The binder covered a stretch of 3-hydroxyisobutyryl-CoA hydrolase from Acetobacteraceae in which short helices lie beside a strand and proline-rich loops. This surface mixes aliphatic side chains and proline rings with histidines and other polar groups. The binder was a 91-residue minibinder, altered in a series of candidates, each built on and compared with the best design so far, called the template. All structures and outcomes described here came from computation, and no affinity was measured.

Target sequence: MDTGLIHINHTGRLGRITLNRPTALNALNMDMLACLDTCLRAWRDDPAIETVLIDSASPRAFCAGGDIRAIRDRLETGGLEEGAMPFRRSYRLASVLAGYPKPVVSFMDGIAMGGGIGLGGHVRYRIVTERAILAMPETAIALTPDAGGSYLLSRAPGLSGLRLALTGGRMNATQAIDAGFADRMAPSGTLDAIRHALTHLPAGQVMDSLPPCPPMDKGPDTAAIAPVYNAPDMPELLRRLQAHPAAWARDDLTAMGRACPFSLCLTLAAWHAARDLPDLDHVLEQEFQLVCHLLQRPDFTEGVRARLIDKDNAPHWIPDRVDAVRPHDIAACLHGHACQPLGLVTASPDRQ

Starting binder sequence: DDFDDFENEEELERALEELIEFFRRFDPERADELRRLYRNPKEWANMPKFIRLVRRALRAVRDGRDEEAFAVLLVLLILAISNDRYFRRRR

Computed backbone of the complex, before any changes:
Amino acid sequence: MDTGLIHINHTGRLGRITLNRPTALNALNMDMLACLDTCLRAWRDDPAIETVLIDSASPRAFCAGGDIRAIRDRLETGGLEEGAMPFRRSYRLASVLAGYPKPVVSFMDGIAMGGGIGLGGHVRYRIVTERAILAMPETAIALTPDAGGSYLLSRAPGLSGLRLALTGGRMNATQAIDAGFADRMAPSGTLDAIRHALTHLPAGQVMDSLPPCPPMDKGPDTAAIAPVYNAPDMPELLRRLQAHPAAWARDDLTAMGRACPFSLCLTLAAWHAARDLPDLDHVLEQEFQLVCHLLQRPDFTEGVRARLIDKDNAPHWIPDRVDAVRPHDIAACLHGHACQPLGLVTASPDRQ
Amino acid sequence: DDFDDFENEEELERALEELIEFFRRFDPERADELRRLYRNPKEWANMPKFIRLVRRALRAVRDGRDEEAFAVLLVLLILAISNDRYFRRRR
């Protein structure tokens, strides 16, 4: 179960999975996903394991997301089915973690973004530190928030989740807890002691010693953003940002200016649709169909090119403005079926 | 069988001293930190979580359950650090 990119250890009652790809900020590849799946299957019924911990070997990052270069390569060599496979496995893993029959603890210390939140954001005890930086930045690479991220974003207070989904905005520990991405804050210097306590004590008892909502700086509250973010479509939303005098609105406009227009429009529609879905598994099924549609568009390959290949950070989006995005194309992504489903919704009730 | 009932500040202080000396046997550095963080235990006496942890640790020590006692003392240390100046300076 140890691939060198993931360390597996068992001490006392604790099963520990340590992400160890620090040079890539623990970006998840297929080998890492397979190792996680195999380990969690083995520990599900193992009476020696009472608690599972997912942490990182690096103080810089918990997990920065999926390995998007590897995904682009699979898409180019094997088509849609091969390009979609990492997302299928990652989303199924998020469902497994959310429904895991034993307490799972995540140490989201440092960077936790995209598919990294898919790994750490659905477990029973989600720990953030003063070093935590959380975000769902998918619109900048022509995707939408995924790996269950749109489930978390659609349940955040008011319109704050929509703002985070569209801008890819970063959250500190307090903002992550307020938005429903985490449960407890711990000082980074106590993580070793928490880990040790988990080897001897039940997870709930250890977690009770941690504050649920520490005081830290916060961004604009839900009332402040509502006059902008309750806009009916992206062209109107951008118009309201342009007209708004506050600095946060200028920052949001700048962030969306770097994002794919098609992804912004799809994210807005998908966020509203996700609010009406009953649980994580239904949202994961929506996200999978969305990503399968997005992988067939030229914008994903262009986003990867600009960010990682040529590194010019000047992607040429098609269309290049939100008002040129056709509503029926958004509806086709939201309601169409590009791939076989994950199978989570028609799965056994015991997944609940 | 309420072994951990604390009737006054002096009883709580004696309990903590007993626990710190137990902790010192295994980890002197962390025991010193625990003593420093709980130097005025009456400030914590109105926190039910703190009282329950002290009572549990003391019972584990007296029953010879050293591993449990050590783990509960780690939780007391985490509690103190999480509520100390590192987090409380933002009040």
């Amino acid at each position: 179960m140890d691939t060198g990119l993931i360390h597996i250890n068992h001490t006392g009652r604790l099963g520990r999975i340590t992400l160890n790809r620090p040079t890539a900020l623990n970006a998840l590849n297929m080998d890492m996903l397979a190792c996680l799946d195999t380990c969690l299957r083995a520990w599900r019924d193992d009476p020696a394991i009472e608690t599972v911990l997912i942490d990182s070997a690096s103080p810089r990052a918990f997990c920065a997301g999926g390995d998007i270069r590897a995904i682009r390569d699979r898409l180019e060599t094997g088509g849609l089915e091969e390009g979609a496979m990492p997302f299928r496995r990652s989303y199924r893993l998020a469902s497994v973690l959310a429904g895991y029959p034993k307490p799972v603890v995540s140490f989201m210390d440092g960077i936790a973004m995209g598919g990294g939140i898919g790994l750490g954001g659905h477990v029973r005890y989600r720990i953030v530190t003063e070093r935590a930086i959380l975000a769902m930045p998918e619109t900048a690479i022509a995707l939408t928030p995924d790996a269950g991220g749109s489930y978390l974003l659609s349940r955040a207070p008011g319109l704050s989740g929509l703002r985070l989904a569209l801008t890819g905005g970063r959250m500190n520990a307090t903002q992550a807890i307020d938005a429903g991405f985490a449960d407890r804050m711990a000082p980074s210097g106590t993580l070793d002691a928490i880990r040790h306590a988990l080897t001897h004590l039940p997870a709930g008892q250890v977690m009770d010693s941690l504050p649920p909502c520490p005081p830290m700086d916060k961004g604009p509250d839900t009332a402040a953003i509502a006059p902008v973010y309750n806009a009916p479509d992206m062209p109107e939303l951008l118009r309201r940002l342009q007209a708004h005098p506050a600095a946060w609105a200028r920052d949001d406009l700048t962030a969306m200016g770097r994002a794919c227009p098609f992804s912004l429009c799809l994210t807005l529609a998908a966020w509203h649709a996700a609010r009406d879905l009953p649980d994580l598994d239904h949202v994961l099924e929506q996200e999978f169909q969305l990503v399968c549609h997005l992988l067939q568009r030229p914008d994903f390959t262009e986003g990867v090119r600009a960010r990682l290949i040529d590194k010019d950070n000047a992607p040429h989006w098609i269309p290049d403005r939100v008002d040129a995005v056709r509503p029926h194309d958004i509806a086709a992504c939201l309601h169409g079926h590009a791939c076989q489903p994950l199978g989570l919704v028609t799965a056994s009730p015991d997944r609940q | 069988d309420d072994f951990d009932d604390f009737e006054n500040e002096e009883e709580l202080e004696r309990a903590l001293e007993e626990l710190i000396e137990f902790f010192r046997r295994f980890d002197p550095e962390r025991a010193d930190e625990l003593r420093r963080l709980y130097r005025n235990p009456k400030e914590w006496a109105n926190m039910p979580k703190f009282i329950r942890l002290v009572r549990r640790a003391l019972r584990a020590v007296r029953d010879g359950r050293d591993e449990e006692a050590f783990a509960v003392l780690l939780v007391l240390l985490i509690l103190a650090i999480s509520n100390d100046r590192y987090f409380r300076r933002r009040r």

At the outset, the binder's fifth helix supplied most of the interface, running from target His200 and Leu201, past Ala193 and Thr190, to Pro187 and Pro215. Its fourth helix added hydrogen bonds to target Gln205 and Asp208.

The first candidate carried Arg85Met, in the fifth helix, where the arginine had made no lasting contact with the target. The predicted effect was positive, and this design became the template. Methionine packed against target Glu130 and Pro187, although binder Lys49 lost its packing on target Asp208. A flexible, uncharged side chain probably settled against the proline ring more readily than a strongly hydrated arginine.

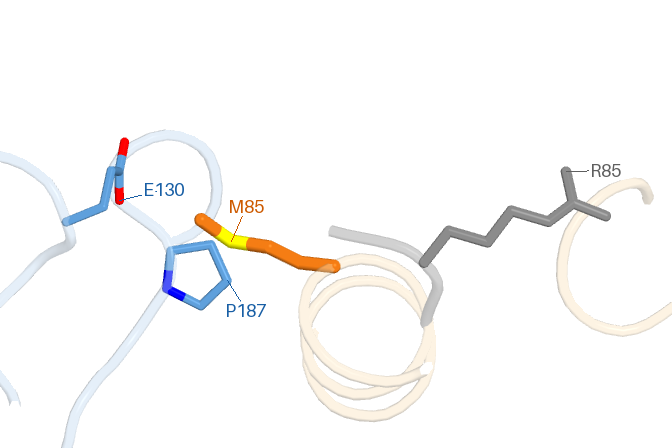
Arg85Met is shown with target Glu130 and Pro187, the old side chain in gray, the new one in orange and the target residues in blue. These views use one predicted model apiece and draw its polar contacts as dashes; the text follows the consensus of the predictions, so the two can differ.

The next candidate combined Lys49Gln and Arg56Phe in the fourth helix. The lysine had donated a hydrogen bond to the backbone of target Asp208, and the arginine one to target Gln205. Together they had a neutral predicted effect, so the template was retained. Gln49 bonded instead to the backbone of target Ser209 and rested against that residue, while Phe56 only grazed Gln205. The arginine's bond therefore seemed dispensable, unless the glutamine had compensated for its loss.

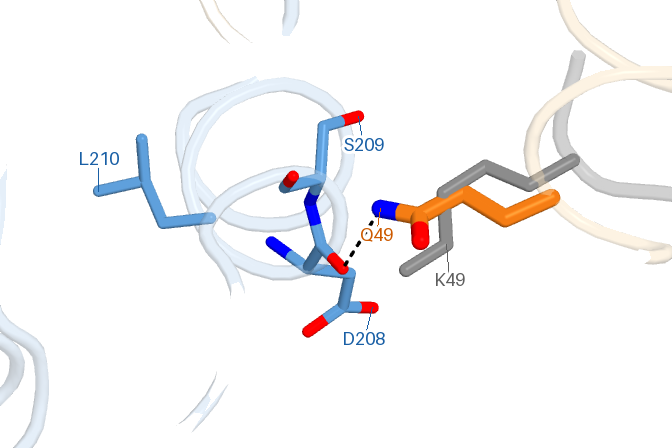
Lys49Gln is shown with target Asp208, Ser209 and Leu210.

Val75Leu lengthened a fifth-helix side chain that had only brushed target Ala197, Leu201 and Ser209. This replacement had a positive predicted effect and was carried forward. Leucine lay against target Leu201, Val206 and Ser209. Its extra carbon and more distant branch point apparently let it enter a largely nonpolar recess that valine could scarcely reach.

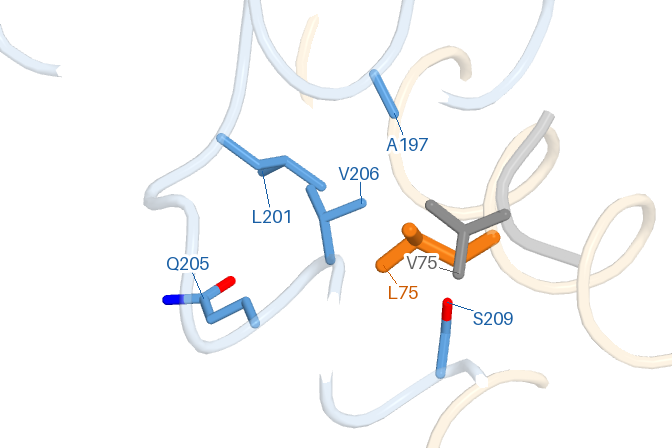
Val75Leu is shown among target Ala197, Leu201, Gln205, Val206 and Ser209.

Ser82Ala removed the hydroxyl from a binder residue lying against target Pro187 and Pro211. The prediction was essentially unchanged, and serine stayed in the template. Alanine touched the same prolines, and binder Arg30 came to rest on target His196. Proline rings offer no hydrogen-bonding partner, which may explain why the hydroxyl mattered so little.

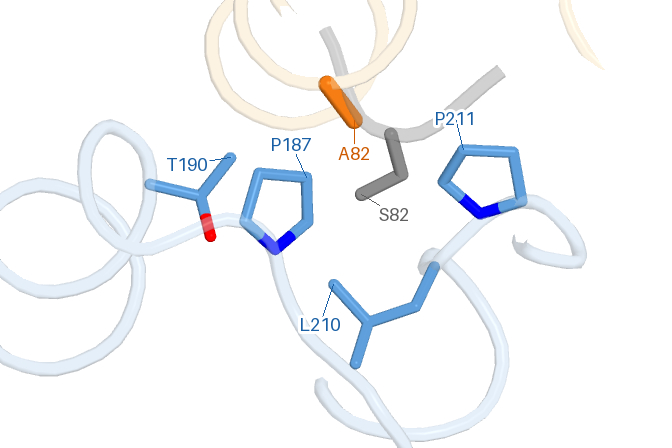
Ser82Ala is shown with target Pro187, Thr190, Leu210 and Pro211.

Ile81His and Tyr86Ile were then introduced together. The isoleucine at 81 had packed on target Thr190, while the tyrosine had contacted target Pro211 and Pro214 and hydrogen-bonded to the backbone of Met185. The predicted effect was strongly negative, and neither was kept. His81 still met Thr190, but Ile86 retained only Pro214. Placing a polar ring at 81 may have been costly, as may the lost tyrosine contacts, but the pairing left their shares unresolved.

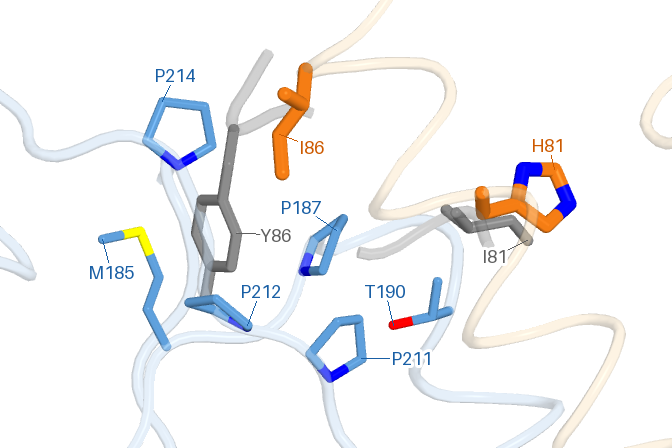
Tyr86Ile and Ile81His are shown with target Met185, Pro187, Thr190, Pro211, Pro212 and Pro214.

Another candidate paired Val72Phe with Leu79Asn, at fifth-helix positions that had lacked any persistent target contact. With a positive predicted effect, it became the new template. Phe72 packed against target Leu201 and Gln205, while Asn79 hydrogen-bonded to the backbone of target Ser209 and lay against Pro211. Binder Leu53, Glu68 and Ala71 gained contacts with target Ser209, Leu201 and Ala197, respectively, whereas Arg30, Lys49 and Ala71 lost others. Both the added nonpolar surface and an amide able to pair with exposed backbone were plausible contributors.

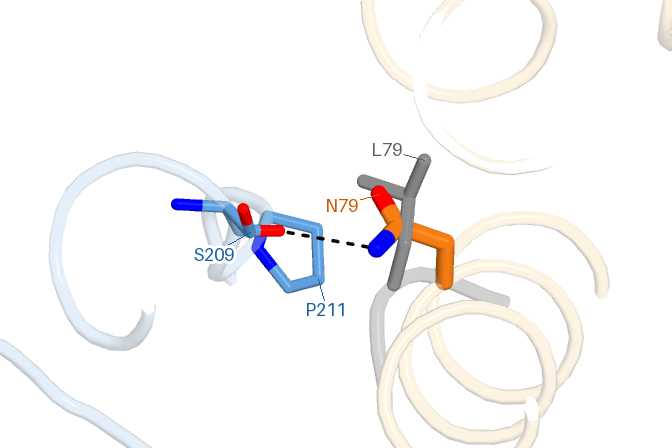
Leu79Asn is shown with target Ser209 and Pro211.

Phe72Ser and Tyr86Lys exchanged two binder aromatics for polar residues. The phenylalanine had covered target Leu201 and Gln205, and the tyrosine had by then settled on target Pro214 and Pro215. A large negative effect was predicted, leaving the template in place. Ser72 made no sustained contact, Lys86 kept only Pro214, and the contacts recently gained by binder Leu53, Glu68 and Ala71 disappeared as Phe70 and Ala71 met target His200. Weaker packing at both ends of the contact strip may have let the helix shift, though neither replacement could be blamed individually.

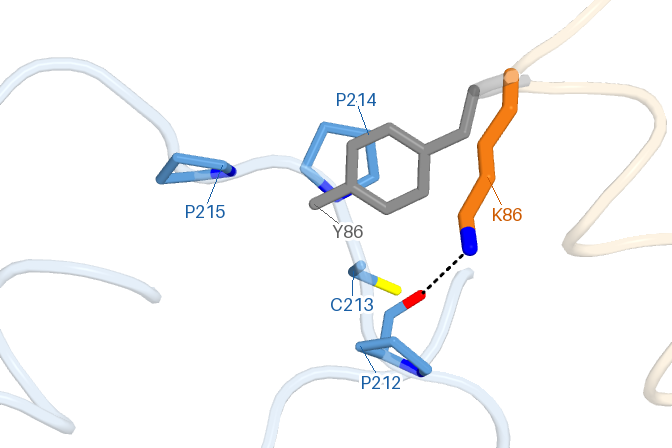
Tyr86Lys is shown beside target Pro212, Cys213, Pro214 and Pro215.

In the following candidate, Ile78Leu accompanied Tyr86Ala. Binder Ile78 had sat among target Thr190, Ala193, Ile194 and Pro211, and Tyr86 against Pro214 and Pro215. The predicted effect proved neutral, and the template stood. Leu78 preserved its predecessor's contacts except that with Ile194, Ala86 no longer engaged the target, and binder Lys49 regained packing on target Ser209. Unless the leucine masked a loss, the tyrosine contributed little here. Its removal alone was thus an unlikely explanation for the earlier large declines.

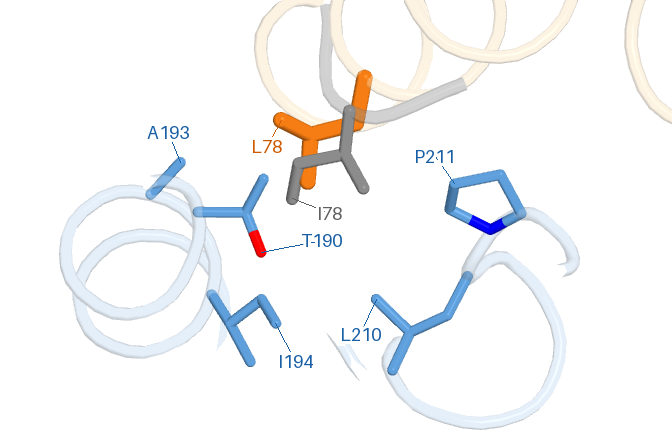
Ile78Leu is shown among target Thr190, Ala193, Ile194, Leu210 and Pro211.

Lys49Arg was examined with Leu74Val. The lysine had bonded to the backbone of target Asp208 and Leu210, and the leucine had packed against target Ala193 and His196. For this pair the predicted effect was negative, and both were discarded. Arg49 kept the Leu210 bond and lay along target Ser209, Leu210 and Pro211, but gave up the bond to Asp208. Val74 reached only Ala193, and binder Tyr86 lost target Pro214. Since glutamine at 49 had been tolerated in an earlier pair, suspicion fell tentatively on valine, which is shorter than leucine and less suited to a helix.

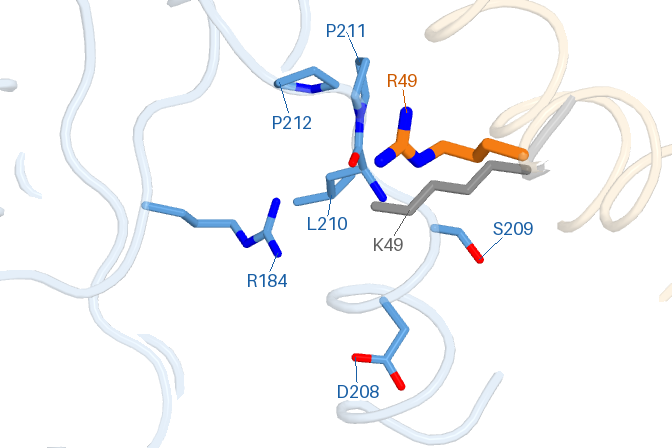
Lys49Arg is shown with target Arg184, Asp208, Ser209, Leu210, Pro211 and Pro212.

Leu75Ile changed only the branching of a binder side chain then in contact with target Ala197, Val206 and Ser209. Its predicted effect was negative, so leucine remained. Isoleucine held on to Ser209 alone, while binder Leu53 lost that same target residue and Ala71 gained target His200. Like valine, isoleucine branches close to the backbone, suggesting that this recess required leucine's shape as well as its hydrophobicity.

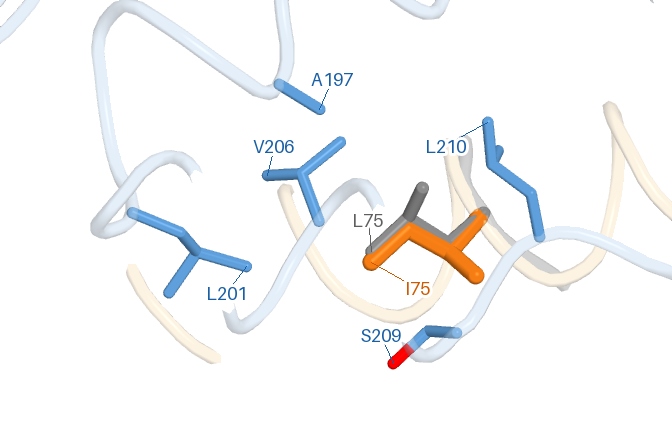
Leu75Ile is shown with target Ala197, Leu201, Val206, Ser209 and Leu210.

Ser82Ala was then revisited alongside Tyr86Trp. In this template the serine touched target Pro211, and the tyrosine Pro214 and Pro215. The combination yielded a positive predicted effect and was adopted. Ala82 contacted both Pro187 and Pro211, and Trp86 spread across target Met185, Ala186, Pro187 and Pro214. Binder Phe87 also joined the interface at target Pro212 and Pro214, and Lys49 again met Ser209. The broad indole, well suited to stacking on prolines, was the likelier contributor because Ser82Ala had been neutral alone. That comparison used an earlier template, however, so cooperation remained possible.

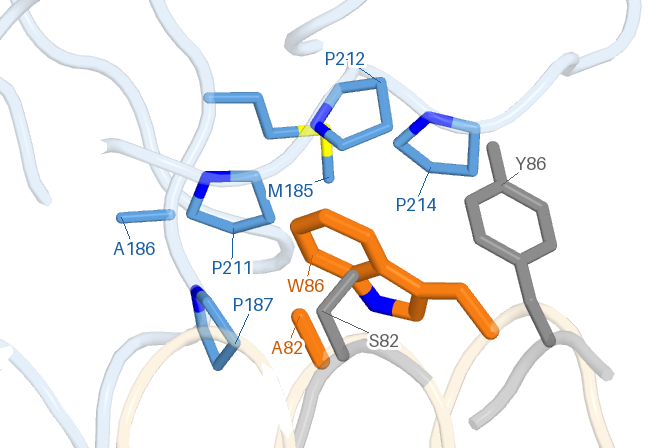
Tyr86Trp and Ser82Ala are shown with target Met185, Ala186, Pro187, Pro211, Pro212 and Pro214, with the old binder superimposed on the new pose.

Phe72Val and Asn79Leu restored the binder's original residues at these positions. Phe72 had been packed on target Leu201 and Gln205, and Asn79 had touched target Pro211 while bonding to the Ser209 backbone. The reversion was negative in its predicted effect and was not retained. Val72 fell out of contact, and Leu79 kept Pro211 but had no side-chain group with which to form the hydrogen bond. Several neighboring contacts also rearranged. The result supported the value of the phenylalanine and asparagine as a pair without separating them.

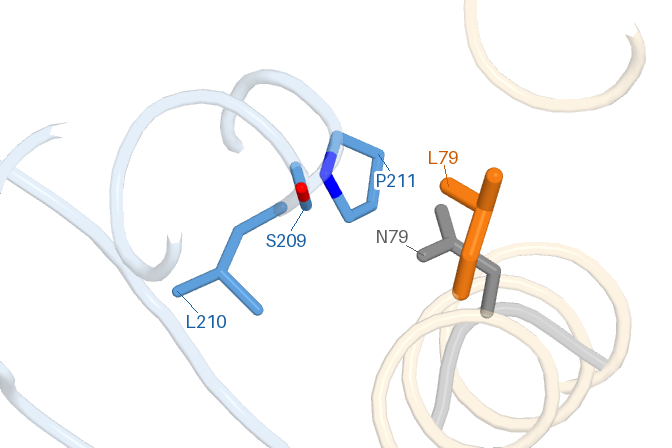
Asn79Leu is shown with target Ser209, Leu210 and Pro211.

Arg56Leu and Phe72Gln altered a binder arginine that was only skimming target Gln205 and the phenylalanine that lay on Leu201 and Gln205. No appreciable effect was predicted, and the template was unchanged. Leu56 remained marginal, Gln72 only brushed Leu201 and Gln205, and binder Leu75 lost target Val206. An aromatic ring at 72 therefore appeared inessential in this setting. This hinted that Asn79 supplied much of the earlier pair's benefit, although a relatively long glutamine might partly stand in for phenylalanine.

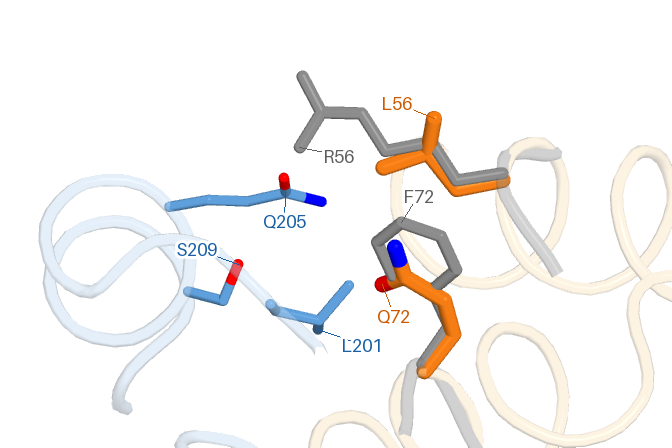
Phe72Gln and Arg56Leu are shown with target Leu201, Gln205 and Ser209.

Glu68Phe replaced an acidic residue, early in the fifth helix, that had rested against target Leu201. The predicted effect was negative, and glutamate was kept. Phenylalanine contacted the same leucine without finding another partner. Elsewhere, binder Ile78, Met85 and Trp86 gained interactions with the target's proline-rich loop, while Lys49, Leu75 and Ala82 lost packing. The bulky ring may have disturbed the seating of the helix, but these mixed changes offered no clear explanation.

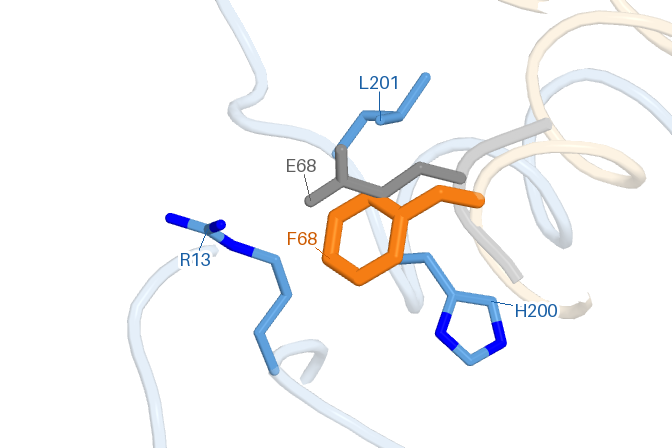
Glu68Phe is shown with target Arg13, His200 and Leu201.

The best design overall was therefore the template formed on adding Ser82Ala and Tyr86Trp, which also carried Arg85Met, Val75Leu, Val72Phe and Leu79Asn. Its predicted improvement over the starting binder was large, and its interface was modelled with confidence.

Final binder sequence: DDFDDFENEEELERALEELIEFFRRFDPERADELRRLYRNPKEWANMPKFIRLVRRALRAVRDGRDEEAFAFLLLLLINAIANDMWFRRRR

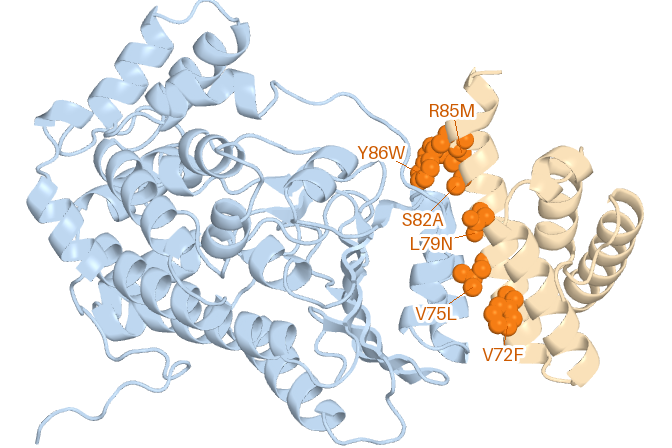
The whole final complex is shown with the target in pale blue, the binder in pale orange and the side chains that differ from the start as orange spheres.

Taken together, the predictions favored a helix presenting a mostly nonpolar face from target Leu201 to the proline-rich loops. The clearest individual preferences were for leucine at binder position 75, against target Ala197, Val206 and Ser209, and methionine at 85, against Pro187. Evidence from paired replacements supported retaining leucine at 74 and isoleucine at 81, with isoleucine or leucine at 78, along the target helix bearing Thr190 to His196. It also favored a small residue at 82 and tryptophan at 86 among the prolines, and phenylalanine at 72, where glutamine was tolerated. The favored polar contacts reached exposed target backbone, from Asn79 to Ser209 and from Lys49 to Asp208 and Leu210, whereas position 56 seemed permissive. The predictions argued against β-branched residues at 75 and phenylalanine at 68, and against the combinations of His81 with Ile86, Ser72 with Lys86, Arg49 with Val74, and Val72 with Leu79.